# Nanobody contacts on the helices and loops of TsaE

The target was TsaE from Rhodobacterales, a protein involved in making the tRNA modification threonylcarbamoyladenosine. The site combined a helical face with neighboring loops rich in acidic residues.

Target sequence: MANSRTVQFDSPEQTAIYAAKLANNLAAEDIILLNGNVGAGKSYFCRALIQSVLQFEEDIPSPTFTLVQQYDTEIGELWHADLYRLSDPSEVIELGLLDAIESATILIEWPDQITDFLPNSALNINISASGHETRVFHFSWTNKKWDEKLPGHE

Starting nanobody: QVQLQESGGGLVQPGGSLTLSCAASGYTELILGMGWFRQAPGKENEGVAAINVFRGSTTYADSVKGRFTISRDNAKDTVYLRMNSLKPEDTAIYYCASKVLDYRTVTSETYWGQGTQVTVSS

Predicted complex (target, then binder):
């Protein structure tokens, strides 16, 4: 049975706070899929999420242009993939992203080309803008674990 | 911007106890974690204890495990370092630190207190 929730964030600050709360409920085998137009806020959300779980004394990660970036975090291994420029789904397989599912938390922007390879347990997020600083997040999931992992919206 | 105010330092005998506190003020909603560092004379700065604001998980330097406890009062944005079984080698200036997410650039910054002296001597 599918579940969904829509949350409006009236500022980037509200988005960042929610990302930090969600991040600290994540663990290995958790997958988050992010959809939305360019500039909707996918990368912003992912970066806020990752920053909130980096080790206290670790350096701020440098910007990168790779398809996949891997982090050692307070919640374990985390992979962040941006598939906007993906040419062929086999590139994702060769990078080991699918193998990492069992051992890591995975965030995927622009997941369309690989959705068929992913387990049904993933959380789906669709982000749209509703003004200059307002963003609307539509969360959807079928695995009941997300009932408890998604923070209350405040 | 976050400001940190430490208190609770002082002179204590070996085997004694002391509790340090650090109050955060300013824009504290994006504090990700807080912790304590120390610097003894002639030594490098050393991480002592840290606490994650959201998970409440704690970490400790090996040299203080079992003797020191970090805790946090969420309502007051204050962390405490309870130090038991103090030894002369714990003598140092203790600094509070907070890791804060800058929501504009999506980077984190560390803010530091001014330090408080702890001296363990008979």
């Amino acid at each position: 049975m599918a579940n969904s929730r829509t949350v409006q964030f009236d500022s980037p600050e509200q988005t960042a706070i929610y990302a930090a709360k969600l991040a600290n409920n994540l663990a290995a085998e958790d997958i988050i899929l992010l959809n939305g137009n360019v500039g909707a806020g996918k990368s912003y959300f992912c970066r806020a999420l990752i920053q909130s779980v980096l080790q206290f004394e670790e350096d701020i990660p440098s910007p990168t242009f790779t398809l996949v970036q891997q982090y050692d975090t307070e919640i374990g291994e985390l992979w962040h993939a941006d598939l906007y420029r993906l040419s062929d789904p086999s590139e994702v397989i060769e990078l080991g992203l699918l193998d990492a599912i069992e051992s890591a938390t995975i965030l995927i922007e622009w997941p369309d080309q690989i959705t068929d390879f992913l387990p049904n347990s993933a959380l789906n997020i669709n982000i749209s803008a509703s003004g200059h600083e307002t963003r609307v997040f539509h969360f959807s999931w079928t695995n009941k674990k997300w009932d408890e992992k998604l923070p209350g919206h405040e | 911007q976050v400001q940190l105010q430490e208190s609770g330092g002082g002179l204590v005998q070996p085997g004694g106890s002391l509790t340090l506190s650090c109050a955060a003020s300013g824009y504290t909603e994006l504090i990700l974690g807080m912790g304590w560092f120390r610097q003894a004379p002639g030594k490098e700065n050393e991480g002592v204890a840290a606490i994650n604001v959201f998970r409440g998980s704690t970490t400790y330097a090996d040299s203080v495990k079992g003797r020191f406890t970090i805790s946090r009062d969420n309502a007051k944005d204050t962390v405490y370092l309870r130090m038991n079984s103090l030894k002369p080698e714990d003598t140092a200036i203790y600094y509070c630190a907070s890791k804060v997410l800058d929501y504009r650039t999506v980077t984190s910054e560390t803010y530091w207190g001014q330090g408080t002296q702890v001296t363990v001597s008979s």

Numbering runs sequentially along each chain, without an antibody scheme. All structures and outcomes here were computed predictions, not laboratory measurements. Each round was compared with the baseline, the best design up to that point.

## Around target Asn24, Phe56 and Tyr44

Round 1 combined M34L and S57R, and predicted binding improved. In CDR2, Ser57 had made no lasting contact, whereas Arg57 hydrogen-bonded to target Asn24 and formed a salt bridge with Glu74. Position 34 in CDR1 only grazed target Phe56 with either side chain. A long cation reaching an acidic patch was the likelier explanation, though neither swap was tested alone. Both were kept.

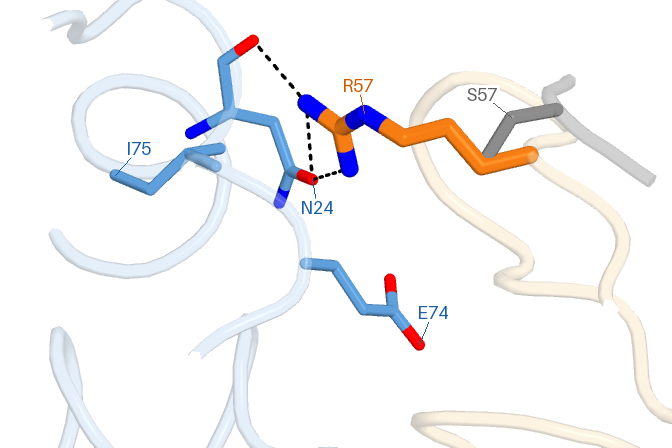
S57R near target Asn24, Glu74 and Ile75, with the old side chain gray, the new one orange and target residues blue. These views use one predicted model apiece and draw its polar contacts as dashes; the discussion ignores those that don't recur across predictions.

In round 2, A97M in CDR3 was predicted to destabilize the complex. Ala97 had rested against target Phe56, but methionine held no consistent contact, and nearby binder Lys99 lost hydrogen bonds to the backbone of target Phe56 and Glu58. The larger side chain probably did not fit, and alanine stayed.

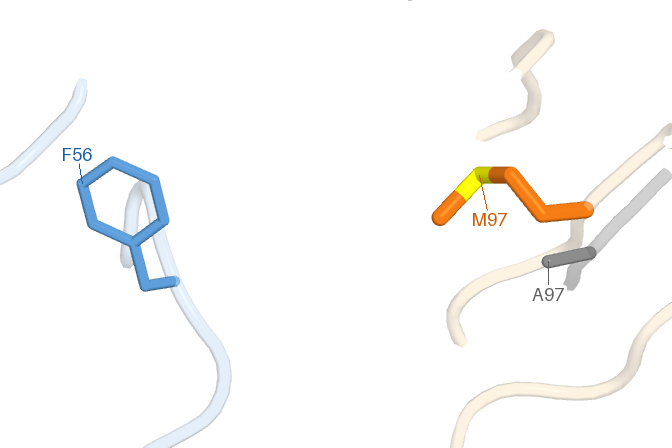
A97M beside target Phe56.

Round 3 paired V106Q with S108T in CDR3, sharply reducing predicted binding. Val106 had nestled against target Tyr44, Arg47 and Ala48; glutamine added a hydrogen bond to the Tyr44 backbone but left Ala48. Thr108 retained serine's bond to target Asp59 and also touched Gln51. A compact hydrophobe may suit position 106 better, but the blame could not be divided, and both swaps were dropped.

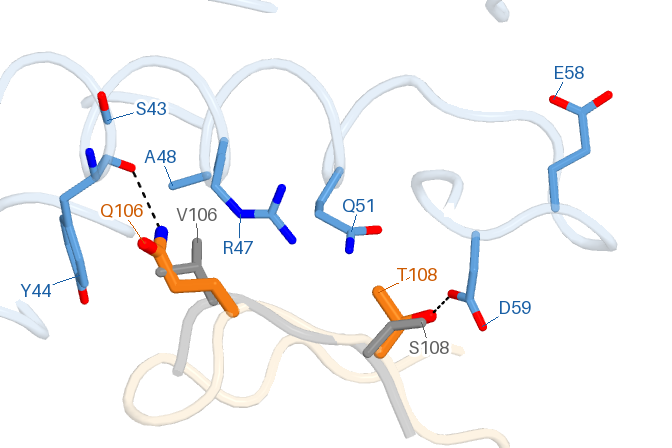
V106Q and S108T among target Tyr44, Arg47, Ala48, Gln51 and Asp59.

G33M, in round 4, was predicted to stabilize the complex. This CDR1 glycine had scarcely reached target Phe56, while methionine lay against the ring. The flexible, nonpolar side chain plausibly filled empty space, and Met33 joined the baseline.

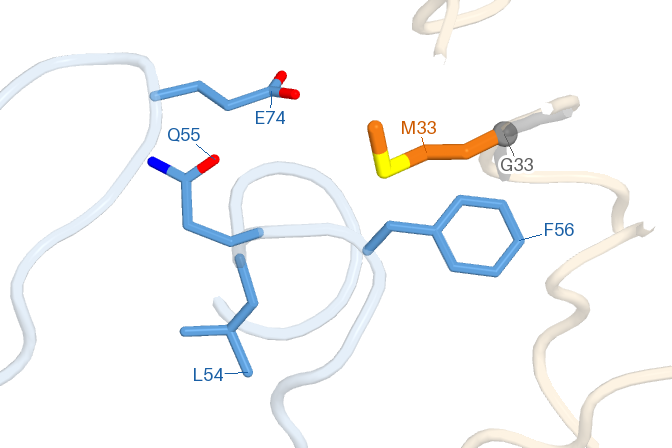
G33M near target Leu54, Gln55, Phe56 and Glu74.

## The Phe56 loop and the CDR2 edge

With M33L and K99N together in round 5, predicted binding fell steeply. Met33 and Lys99 had both contacted target Phe56, and the lysine had hydrogen-bonded to the backbone of Gln55, Phe56 and Glu58. The variant could not be placed reliably, so its contacts were unknown. Asparagine, being shorter and uncharged, may have been unable to hold that loop, though leucine could also have contributed. Neither was kept.

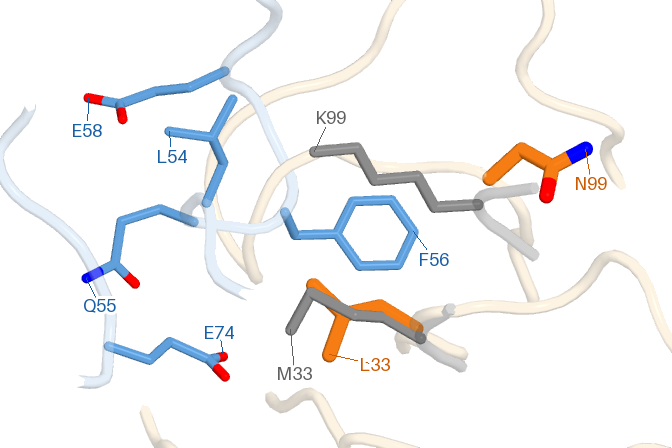
K99N and M33L, overlaid on the earlier design's pose, near target Gln55, Phe56 and Glu58.

Round 6 tried R55H in CDR2, which reduced predicted binding. Arg55 had hydrogen-bonded to target Asn25 and the Asn24 backbone; histidine engaged only Asn24. Binder Arg57 meanwhile lost its Asn24 hydrogen bond and its Glu74 salt bridge. The ring may have disturbed that neighbor, and the baseline stood.

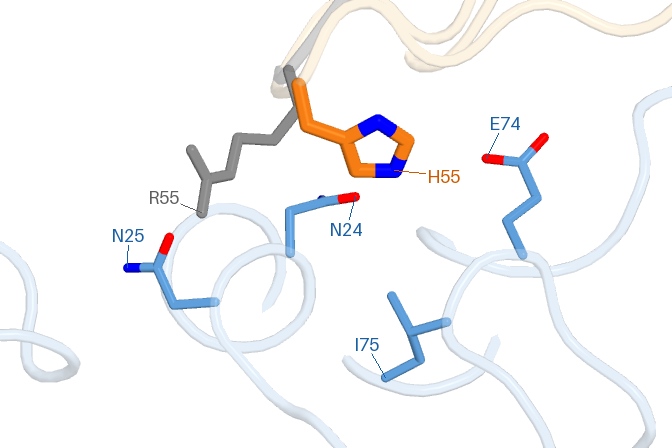
R55H near target Asn24, Asn25, Glu74 and Ile75.

Round 7 brought R55G and T110I, and predicted binding improved. Glycine gave up the arginine's hydrogen bonds and only brushed target Asn24. In CDR3, Thr110 had contacted target Phe56, and the more hydrophobic isoleucine reached Glu57 as well. Binder Met33 also gained contact with target Glu74. Better cover for Phe56, a more relaxed CDR2 turn, or both could explain the gain. The pair was carried forward.

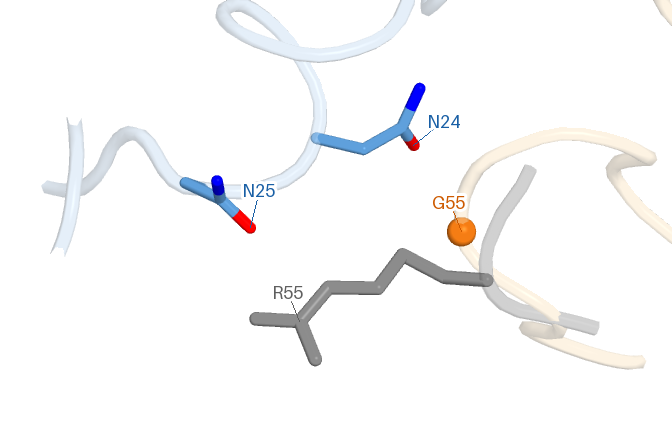
R55G beside target Asn24 and Asn25.

In round 8, M33I with K99I was predicted to destabilize the complex severely. Met33 had spanned target Gln55, Phe56 and Glu74, while Lys99 had bonded to the Gln55 and Glu58 backbone. No trustworthy placement emerged for the variant. Isoleucine's side chain cannot donate hydrogen bonds, a possible cause, although the two swaps were confounded. Both were discarded.

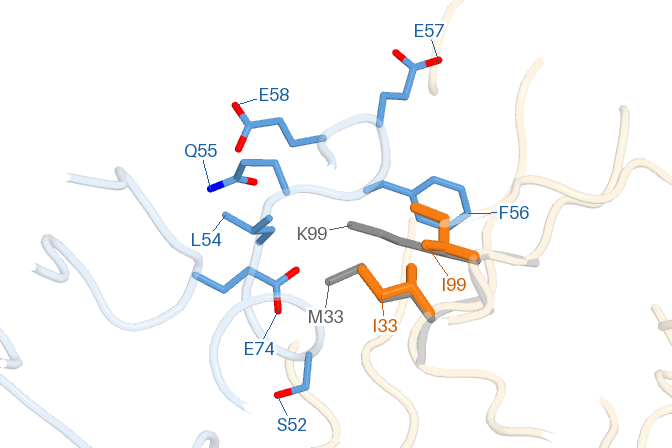
K99I and M33I, overlaid on the earlier design's pose, near target Gln55, Phe56, Glu58 and Glu74.

N52W in CDR2 lowered predicted binding in round 9. Binder Asn52 had linked the backbone of target Ser52 to Glu74 through hydrogen bonds. Tryptophan merely leaned on Glu74, and binder Met33 lost its own contact there. This spot seemed to need a small polar group, so asparagine remained.

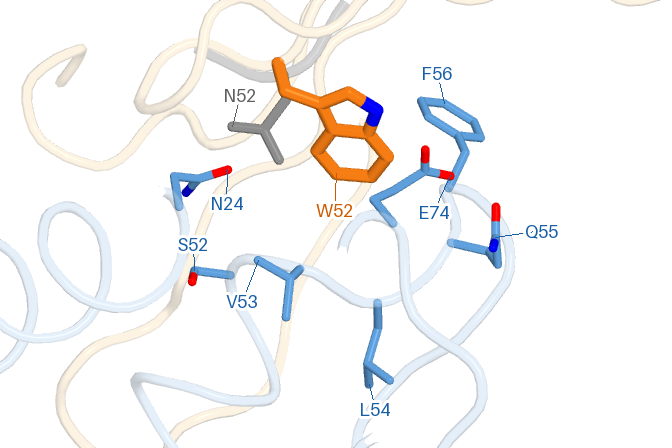
N52W near target Asn24, Ser52 and Glu74.

Round 10 tested K99I alone, and predicted binding was greatly reduced. The lysine's backbone bonds and Phe56 contact disappeared, with isoleucine meeting target Gln51 instead. The whole nanobody shifted, separating binder Leu30 from target Ile17 and binder Leu32 from target Ser52. Lys99 therefore appeared to anchor the pose and was retained. Its loss may have been enough to explain rounds 5 and 8.

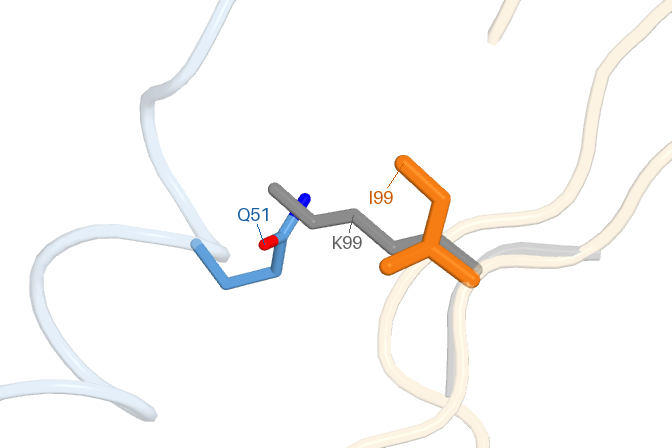
K99I near target Gln51, with the old binder overlaid on the new pose.

## The helical face from Glu13 to Ser52

Round 11 introduced L101H and Y103K in CDR3, a pair predicted to destabilize the complex. Leu101 had sat against target Ala48 and Gln51; histidine left Ala48, touched Ala16 and hydrogen-bonded to Tyr44 and Gln51. Lys103 formed a salt bridge with target Glu13 but lacked the tyrosine's Ala16 contact and backbone bond to Tyr44. Binder Val106 also lost target Ala48. The new polar contacts apparently did not repay the lost nonpolar ones, and neither swap survived.

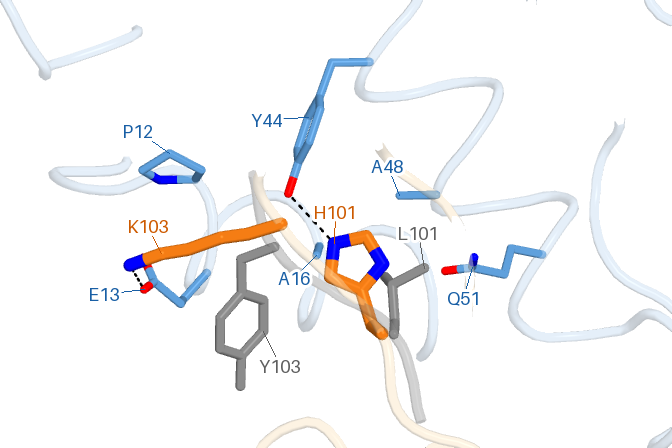
L101H and Y103K near target Glu13, Ala16, Tyr44, Ala48 and Gln51.

Predicted binding also declined with L32N and T107V in round 12. In CDR1, Leu32 had covered target Gln51 and Ser52, whereas asparagine reached only Ser52. Position 107 in CDR3 stayed marginal to target Gln51 and Asp59, although binder Ser108 lost its Asp59 bond. Losing leucine's nonpolar surface was a plausible but unisolated cause. The baseline held.

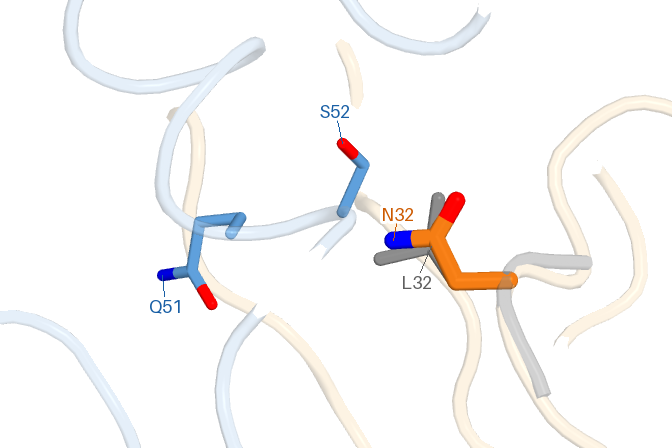
L32N beside target Gln51 and Ser52.

Round 13 combined G55A and L101P, which reduced predicted binding. Alanine touched target Asn24 more fully than glycine had, but proline abandoned the leucine's contacts with target Ala48 and Gln51. Proline also restricts the backbone and may have reshaped CDR3, though alanine's share was unknown. Both were left out.

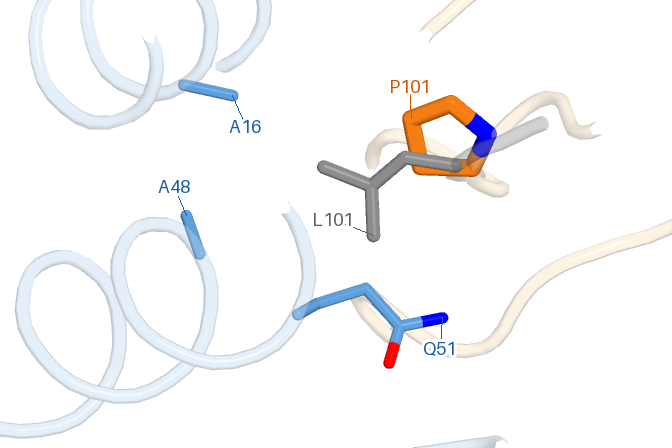
L101P near target Ala16, Ala48 and Gln51.

## Between the helices and Glu74

The round 14 swaps, L34P and N52H, were predicted to destabilize the complex substantially. Proline lost Leu34's faint contact with target Phe56. His52 kept the bond to the target Ser52 backbone and added one to Asn24, but touched Glu74 without hydrogen-bonding to it. As with tryptophan, losing that bond may have mattered, and proline may have distorted the strand bearing binder Met33. Neither was adopted.

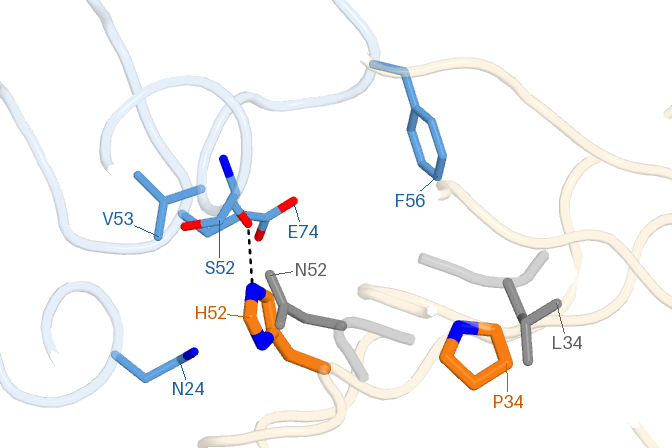
N52H and L34P near target Asn24, Ser52, Phe56 and Glu74.

In round 15, S98T and L101R in CDR3 reduced predicted binding. Position 98 remained on the fringe of target Phe56. Arg101 contacted target Ala16 and Gln51 but not Ala48. Every replacement for Leu101 had lost Ala48, suggesting that leucine fitted this small nonpolar patch, although each came with a second swap. The baseline was unchanged.

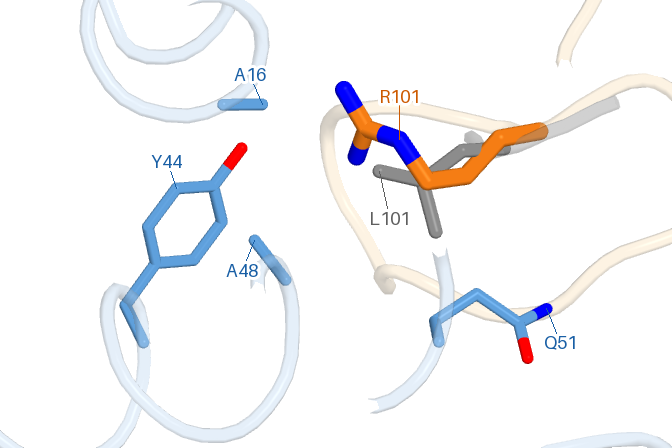
L101R near target Ala16, Tyr44, Ala48 and Gln51.

Round 16 paired M33I with G55H, and predicted binding dropped markedly. Ile33 kept target Phe56 but lacked methionine's contacts with Gln55 and Glu74. His55 pressed against target Asn24, while binder Asn52 lost its bond to the target Ser52 backbone and gained one to Asn24. Isoleucine's shorter reach and crowding by histidine were both plausible causes, and the pair was set aside.

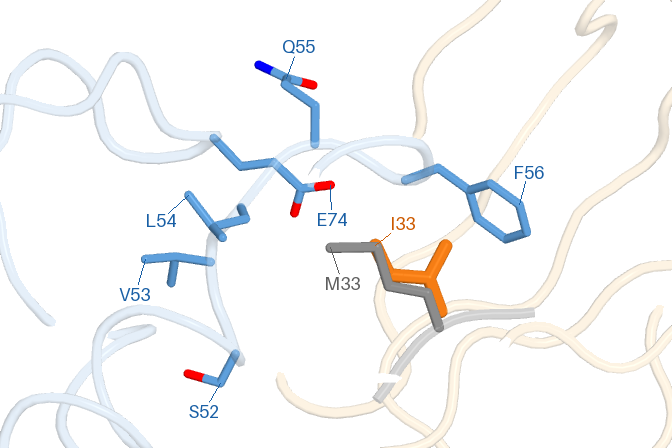
M33I near target Gln55, Phe56 and Glu74.

## What the predictions favored on TsaE

The best design came from round 7 and carried G33M, M34L, R55G, S57R and T110I. Its interface was modelled with confidence, and predicted binding was much improved over the start.

Final nanobody: QVQLQESGGGLVQPGGSLTLSCAASGYTELILMLGWFRQAPGKENEGVAAINVFGGRTTYADSVKGRFTISRDNAKDTVYLRMNSLKPEDTAIYYCASKVLDYRTVTSEIYWGQGTQVTVSS

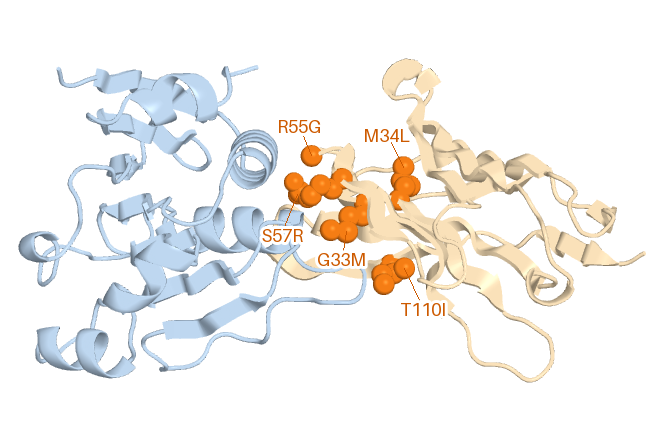
The final complex, with the target pale blue, the binder pale orange and side chains differing from the start as orange spheres.

The predictions favored surrounding target Phe56 with nonpolar binder residues: a long, flexible Met33, a small Ala97, and Phe37, Ala50 and Ile110. Binder Lys99, donating hydrogen bonds to that loop's backbone, had the strongest single-swap support.

At target Glu74 and Asn24, they favored a small hydrogen-bonding Asn52 and a long, positive Arg57 on the binder, with glycine at position 55. On the helices, binder Leu30, Leu32, Phe54, Leu101, Tyr103 and Val106 supplied hydrophobic and aromatic cover, although Leu30 and Phe54 were never varied and the others only in pairs.

The changes to avoid were replacing Lys99, adding bulk at binder positions 52 or 97, and placing histidine at 55. Less certainly, the predictions also disfavored proline at 34 or 101 and polar replacements along the helical face, even those that brought new hydrogen bonds or a salt bridge.